Sequence changes in a minibinder against a bacterial amino acid racemase

The surface considered here, on a bacterial amino acid racemase, comprises several helices, a stretch of β-strand and the adjoining loops. It mixes nonpolar proline, leucine and alanine residues with glutamines and charged side chains.

Target sequence: MPVSAASSTNCKQRKRGSAVRRFGLIGGLSWHSTVGYYTTLNQRVNERYGDNTNPPLRLVSLNQKQIHDLQRADDWDAIADILIEAARELQALGVEGMALCANTPHKVFEPLSRAVACPIIHIADAIGAPLAQAGLHKVGLLGTRFTMSQDFIKGRLLAQHQLQTLVPDAHEQQEMQERIYNELVVGAFNASTRAFCLEMIDSLAKQGAEAVILGCTELPLLLQGVSSPIPLVDSLQCHCEAIARYIMQEAD

Starting binder, 68 residues: MRLVLRDSKYPRVTREIYRTGDPLYARVVFRTPRGVLPLYGPGPDADERTRRRAERWRDRIARRLARR

Predicted starting complex, target first:
């Protein structure tokens, strides 16, 4: 008759196989970007562990119309309340960290971060840390007019990562905004819009930008295969890399 | 994603290139003792001019990482 082996578990031997963090996503803003986060995080974790391994995700998917209506009303206190409620729901589910799956809601990052105990991975830190590690000091930013004009991304890149952020002028920002909302968000990737974006990238490079941050999820799709004078940085991909490393507790 | 290239042209800098689901778009990761820099850009199936321009800035980034 076989004798059962001692069932003692060596925590060090099993720590890596069970040392993943449950992670919260605040999404729906838009659902298109949220699909990108979900896809990328699953791919990155599966790439590391194989065998259909998935990250332990929890998602609160918000109503974009409700947030957009409040944004048009400039009611950022109401937006913060909605995001805080979502963050507290995720905290009650036992997440060990969370992230906002869009740029704009980072405007209320500070009250959100104060409302929960676990870390919220800020997209500007996820972008800025690796760029600063590469020794870059000046970068361009393309995105919605709100993203390019407001300080919640640019100011954090400067304050936390010593990265100066260059943006197009106000006229060019308005043109970018119109092309994003009229063309890119409905899946129209016109050659004239691609050419306009490349002109902005070239202008930013001439001003000393060493890379350009693509601050909306449609810009990488528009710019697939283009010849750029400087590196293009996909903000969603940087954010997901930081999130995936946090989930997997990677030391490097 | 699938690793398609790993090299170390410069000391202490490892470059990895991953094929994504998009044949015209790749993930390029630079690993150093101080950290990891993930970038995106043209994939292996992009046209030759686009690939050569991307390789020039990838090489520039690798050189700067090696100096630091």
């Amino acid at each position: 008759m076989p004798v059962s082996a001692a069932s003692s578990t060596n925590c060090k031997q099993r720590k890596r196989g069970s040392a993943v963090r449950r992670f919260g996503l605040i999404g729906g803003l838009s659902w298109h970007s949220t699909v990108g986060y979900y896809t990328t995080l699953n791919q990155r974790v599966n790439e590391r562990y194989g065998d259909n391994t998935n990250p332990p995700l929890r998602l609160v998917s918000l109503n974009q119309k409700q947030i957009h209506d409040l944004q048009r009303a400039d009611d950022w206190d109401a937006i913060a309340d909605i995001l805080i409620e979502a963050a507290r729901e995720l905290q009650a589910l036992g997440v060990e960290g969370m992230a906002l799956c869009a740029n704009t809601p980072h405007k209320v990052f500070e009250p959100l971060s104060r409302a929960v105990a676990c870390p919220i991975i800020h997209i500007a830190d996820a972008i800025g840390a690796p760029l600063a590690q590469a020794g870059l000091h000046k970068v361009g930013l393309l995105g919605t007019r709100f993203t390019m004009s407001q300080d919640f991304i640019k100011g954090r890149l400067l304050a936390q990562h010593q990265l100066q952020t260059l943006v197009p002028d106000a006229h060019e920002q308005q043109e970018m905004q119109e092309r994003i909302y009229n063309e890119l968000v409905v899946g129209a990737f016109n050659a004239s819009t691609r050419a306009f974006c490349l002109e902005m990238i070239d202008s930013l490079a001439k001003q000393g930008a060493e890379a350009v941050i693509l601050g909306c999820t449609e810009l990488p799709l528009l710019l697939q295969g283009v010849s750029s004078p400087i590196p293009l940085v996909d903000s969603l991909q940087c954010h997901c890399e930081a999130i995936a490393r946090y989930i997997m507790q990677e030391a490097d | 994603m699938r690793l398609v290239l790993r090299d170390s042209k410069y000391p202490r800098v490892t470059r990895e290139i991953y094929r994504t689901g998009d044949p015209l778009y790749a993930r390029v990761v630079f690993r150093t003792p101080r950290g990891v820099l993930p970038l995106y850009g043209p994939g292996p199936d992009a046209d030759e001019r686009t690939r050569r321009r991307a390789e020039r800035w990838r090489d520039r980034i690798a050189r700067r990482l090696a100096r630091r």

All structures and outcomes described here are computed, not measured, and rest on an assessment of each predicted interface. Every variant is made from and compared with the reference, the best design up to that point. The first reference is the starting binder, which cannot be placed reliably on the target, so its residues have no assignable contacts.

The first variant changes two binder strand residues, Arg31 to Asp and Leu37 to Tyr, reversing a charge and adding an aromatic ring. It is predicted to bind more weakly. Its placement is also uncertain, so no contact explains the loss.

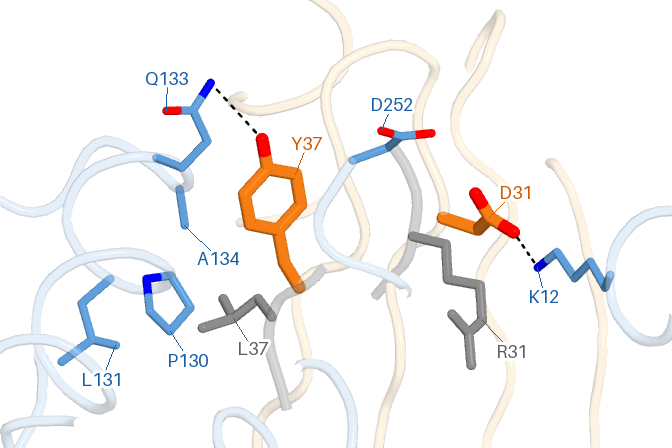
Binder Arg31 to Asp and Leu37 to Tyr, with old side chains in gray, new ones in orange, and target residues including Pro130, Leu131 and Ala134 in blue. Each close-up shows one of several predicted models, with close polar atoms joined by dashes; the description keeps to bonds found in a majority of the models.

Leu37 to Tyr is next paired with Trp57 to Met, which puts a flexible chain in place of a large ring on the binder's helix. The pair comes out behind in the prediction, again without a dependable binding position.

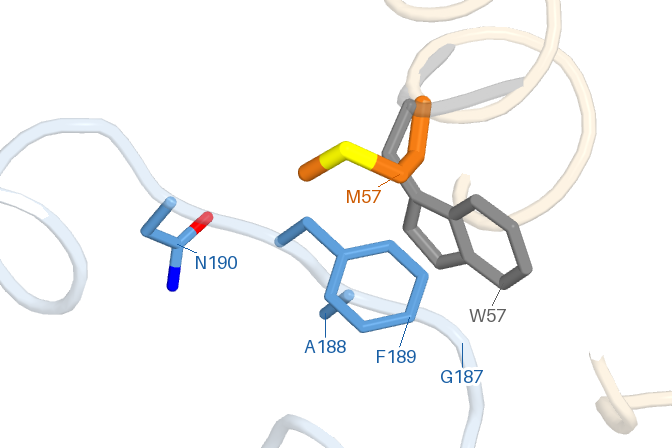
Binder Trp57 to Met, with the old binder overlaid on the new pose, near target Gly187, Ala188, Phe189 and Asn190.

Another variant changes Met1 to Arg at the binder's amino terminus and Arg53 to Phe in its helix. This is expected to reduce affinity, although the modelled complex is too uncertain to suggest why.

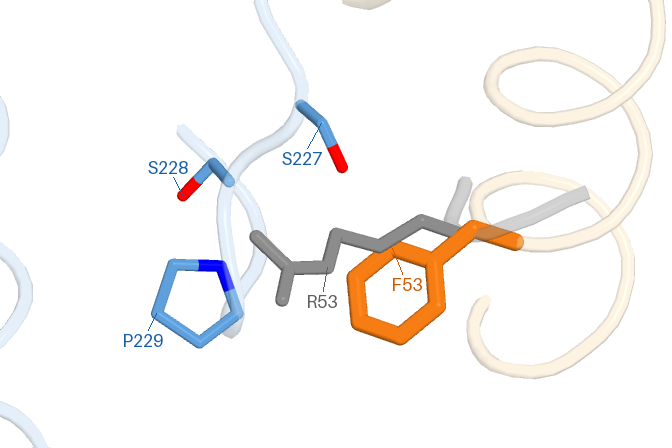
Binder Arg53 to Phe beside target Ser227, Ser228 and Pro229.

Leu24 to Gly removes a side chain from a binder loop, while Ile61 to Phe enlarges one on the helix. Predicted binding is about the same, the placement stays unresolved, and neither change is kept.

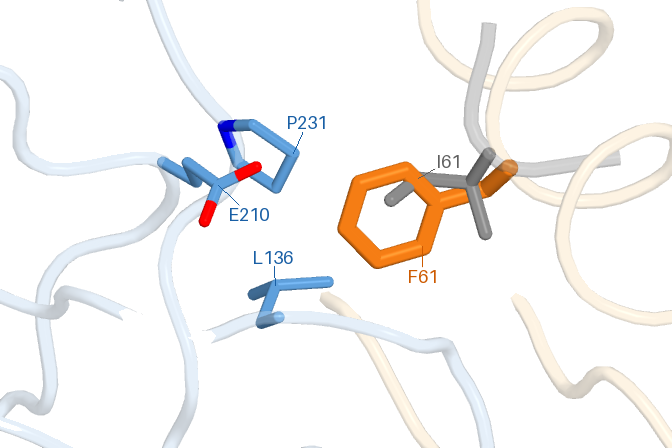
Binder Ile61 to Phe with target Leu136, Glu210 and Pro231.

Arg53 to Tyr and Trp57 to Leu alter positions one turn apart on the binder's helix. The variant is predicted to bind more weakly and offers no trustworthy contacts to interpret.

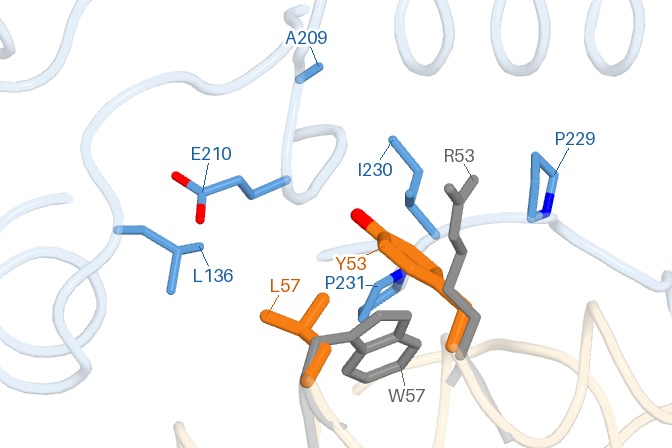
Binder Arg53 to Tyr and Trp57 to Leu, with the old binder overlaid on the new pose, near target Pro229, Ile230 and Pro231.

Tyr18 to Asn, in the binder's second strand, and Trp57 to Phe each shrink an aromatic residue. Together they are expected to reduce affinity. The binding position remains in doubt, as does the share of each change.

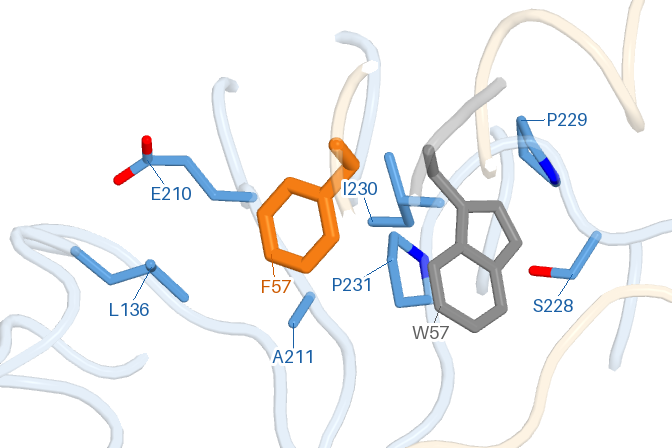
Binder Trp57 to Phe among target residues including Leu136, Ile230 and Pro231.

Tyr25 to Met, in a binder loop, is combined with Val36 to Ser in the fourth strand. The prediction puts this variant roughly level with the reference. It has no settled placement and is not carried forward.

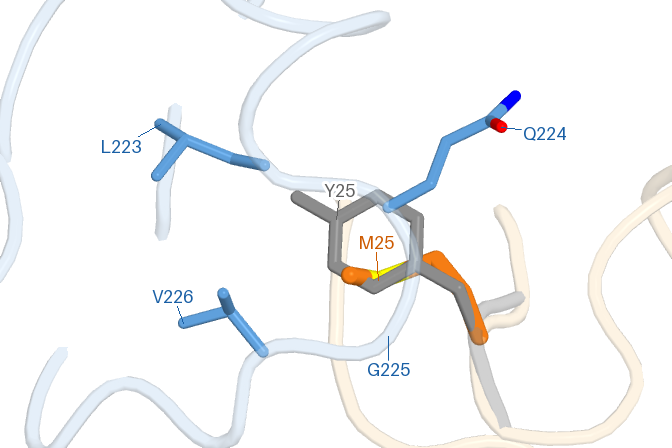
Binder Tyr25 to Met, with the old binder overlaid on the new pose, near target Leu223, Gln224, Gly225 and Val226.

The next variant changes Asp22 to Gly in a binder loop, Leu37 to Phe in the fourth strand and Arg64 to Lys in the helix. It comes out behind in the prediction, for reasons its uncertain structure cannot reveal. The starting binder remains the reference.

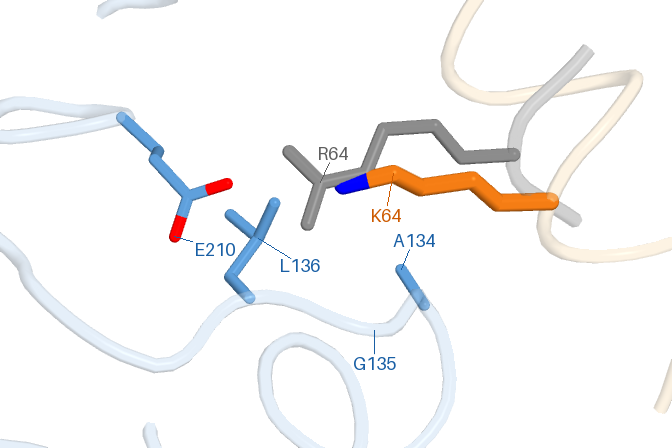
Binder Arg64 to Lys with target Ala134, Gly135, Leu136 and Glu210.

Arg6 to Val puts a short, branched side chain in the binder's first strand. Predicted affinity is essentially unchanged. Valine generally suits strands, but the binder still lacks a defined site, and the change is dropped.

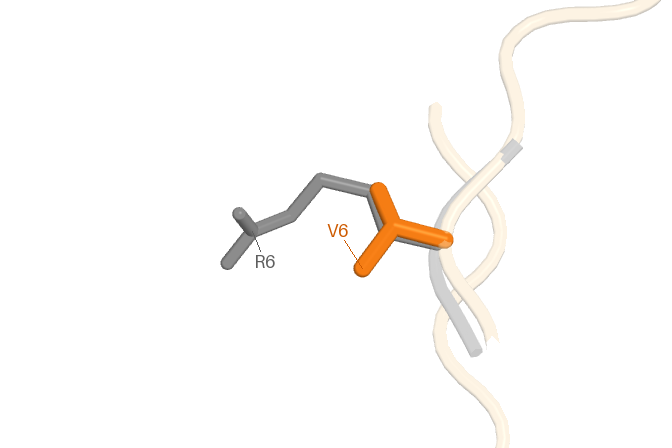
Binder Arg6 to Val, with no target residue near enough to be drawn.

Tyr25 to Arg adds a positive charge to a binder loop, and Arg58 to Phe removes one from the helix. The variant is predicted to bind more tightly and becomes the reference. Contacts can now be assigned: Arg25 hydrogen bonds to the backbone of target Pro220 and lies against that residue and Gln224, while Phe58 only grazes target Pro231. Arginine is long and donates hydrogen bonds readily, which makes it a plausible contributor, though neither change is tested alone.

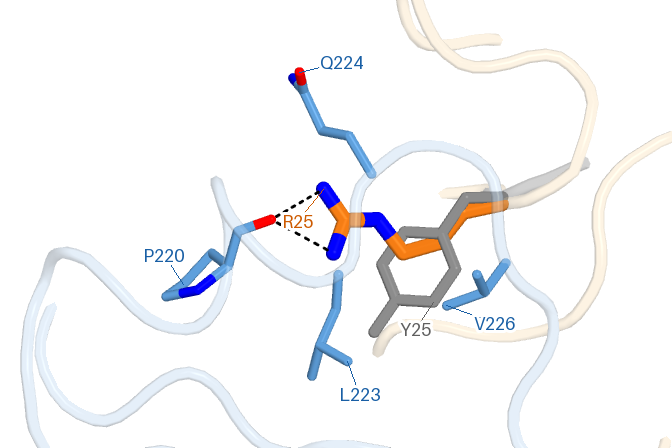
Binder Tyr25 to Arg, with the old binder overlaid on the new pose, near target Pro220, Leu223, Gln224 and Val226.

Val36 to Ser is then made by itself. In the reference, this binder valine rests against target Glu241 and Arg245. The change is expected to enhance affinity greatly and is kept. Ser36 still touches Glu241, and new contacts arise elsewhere: binder Arg31 forms a salt bridge with Glu241, the backbone of binder Pro33 hydrogen bonds to Arg245, and binder Arg64 meets target Gly135. A small polar residue probably lets this part of the binder settle against the charged helix. The same change brought no gain alongside Tyr25 to Met, so its benefit may depend on a binder that is already positioned.

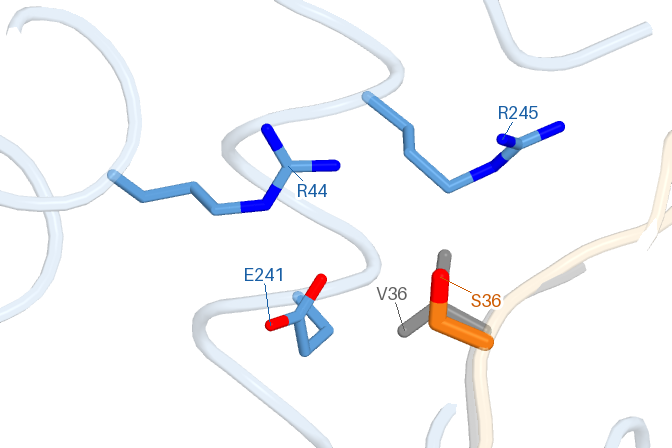
Binder Val36 to Ser with target Arg44, Glu241 and Arg245.

Arg25 to Tyr, Arg34 to Gly and Trp57 to Leu are made together. Beforehand, binder Arg25 contacts target Pro220 and Gln224, Arg34 lies against target Gln133, and Trp57 covers target Ile230 and Pro231. The variant is predicted to bind far more weakly. Tyr25 preserves the hydrogen bond to Pro220, but Gly34 makes only marginal contact, Leu57 loses Pro231, and binder Pro38 leaves target Glu241. New contacts with target Gln237 and Val233 apparently do not compensate. Reduced packing and a more flexible loop are possible causes, but no single change can be blamed.

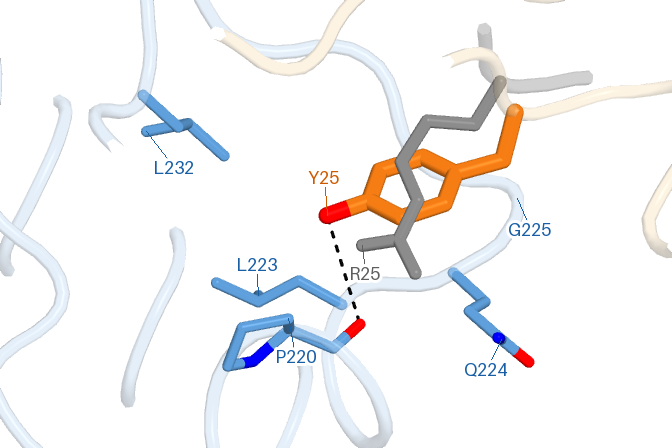
Binder Arg25 to Tyr among target residues including Pro220, Leu223 and Gln224.

Leu37 to Met alters a binder residue seated against the nonpolar target residues Pro130 and Leu131. It comes out far behind in the prediction. Methionine keeps both contacts and reaches target Ala134, and binder Ser36 gains a hydrogen bond to target Glu241. However, binder Pro33, Pro38 and Arg64 lose their respective interactions with target Arg245, Glu241 and Gly135. The longer, unbranched chain may shift the strand out of a fit that leucine supports.

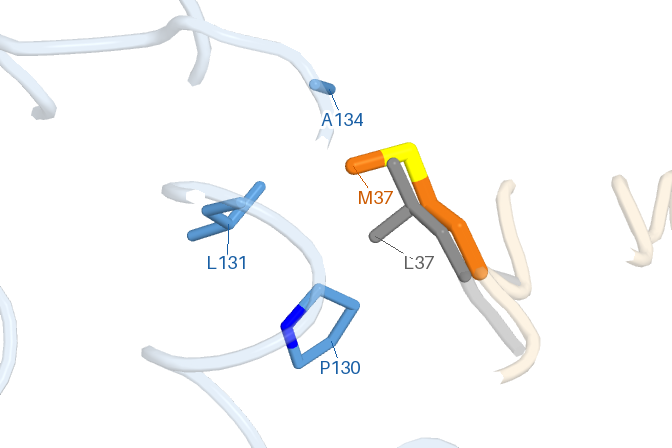
Binder Leu37 to Met with target Pro130, Leu131 and Ala134.

Arg19 to Asp and Gly35 to Val affect two binder strands. Arg19 has no persistent target contact, and Gly35 only brushes target Gln133 and Arg245. The pair is expected to enhance affinity, and both changes are carried forward. Asp19 likewise has no steady partner, whereas Val35 nestles against target Ala129, Pro130 and Gln133. Binder Ser36 and the Thr32 backbone gain hydrogen bonds to target Arg245, as does binder Arg27 to target Gln237, although binder Asp22, Arg34 and Tyr40 give up contacts. Valine probably fills space left by glycine and stiffens the strand, but a contribution from Asp19 cannot be excluded.

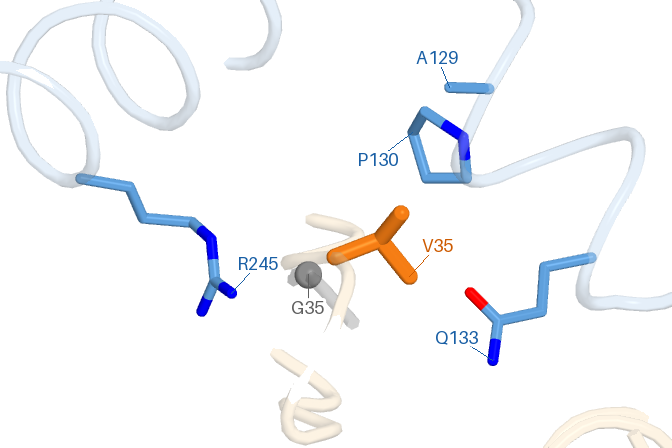
Binder Gly35 to Val with target Ala129, Pro130, Gln133 and Arg245.

Leu5 to Arg, Glu16 to Ala and Arg27 to Leu fall on separate binder strands. Only Arg27 consistently touches the target, through a hydrogen bond to Gln237 and a salt bridge with Glu241. The variant is predicted to bind more tightly and becomes the reference. Leu27 trades those polar bonds for packing against Gln237. Elsewhere, the binder's Met1 backbone hydrogen bonds to target Gln43, binder Leu3 meets target Glu47, and binder Asp22 regains a bond to the backbone of target Gly225, while binder Trp57 leaves target Ser228. Arg27 may be dispensable because binder Arg31 also pairs with Glu241, but the effects of the three changes cannot be separated.

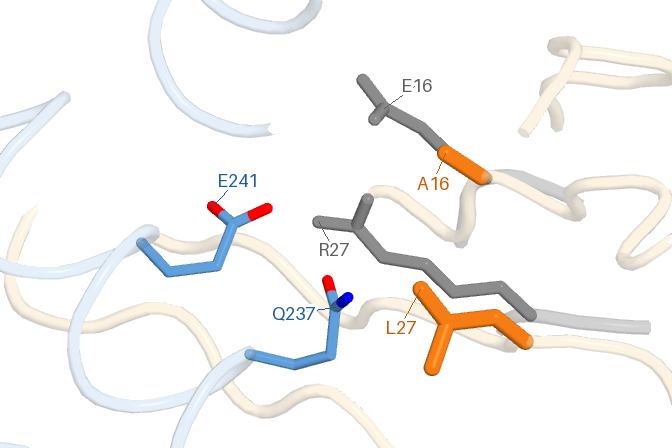
Binder Arg27 to Leu and Glu16 to Ala, with target Gln237 and Glu241.

This design is the best overall and is predicted to bind far more tightly than the starting binder, with a confidently modelled interface. It carries Leu5 to Arg, Glu16 to Ala, Arg19 to Asp, Tyr25 to Arg, Arg27 to Leu, Gly35 to Val, Val36 to Ser and Arg58 to Phe.

Final sequence: MRLVRRDSKYPRVTRAIYDTGDPLRALVVFRTPRVSLPLYGPGPDADERTRRRAERWFDRIARRLARR

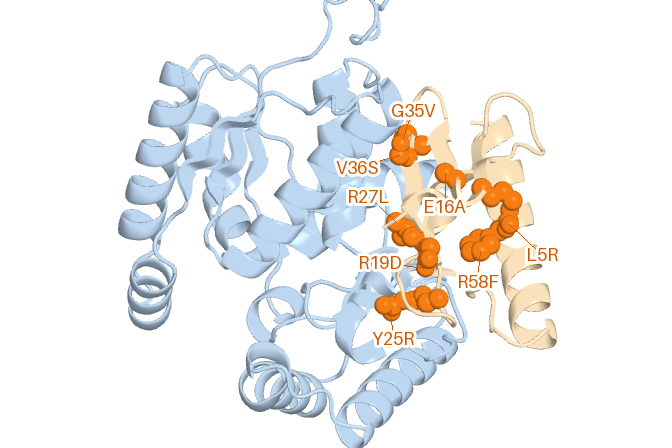
The final complex, with the target in pale blue, the binder in pale orange and side chains that differ from the start as orange spheres.

For this target, the predictions favor an interface centered on the binder's fourth strand. The clearest evidence, from single changes, supports a small polar residue at position 36, facing target Glu241 and Arg245, and leucine at 37, against target Pro130 and Leu131. Combined changes support valine at 35 beside target Ala129 and Pro130, arginine at 25 reaching the target backbone at Pro220 and Leu223, and leucine at 27 against target Gln237. In the final model, binder Arg31 pairs with target Glu241, binder Arg6 and Tyr18 engage target Glu47, binder Tyr40 hydrogen bonds to target Leu232 and Asp234, and binder Trp57 covers target Ile230 and Pro231. The predictions argue against valine at binder position 36 and methionine at 37. They also disfavor aromatic residues at 37 and smaller residues at 57, though less firmly, because those occur only alongside other changes.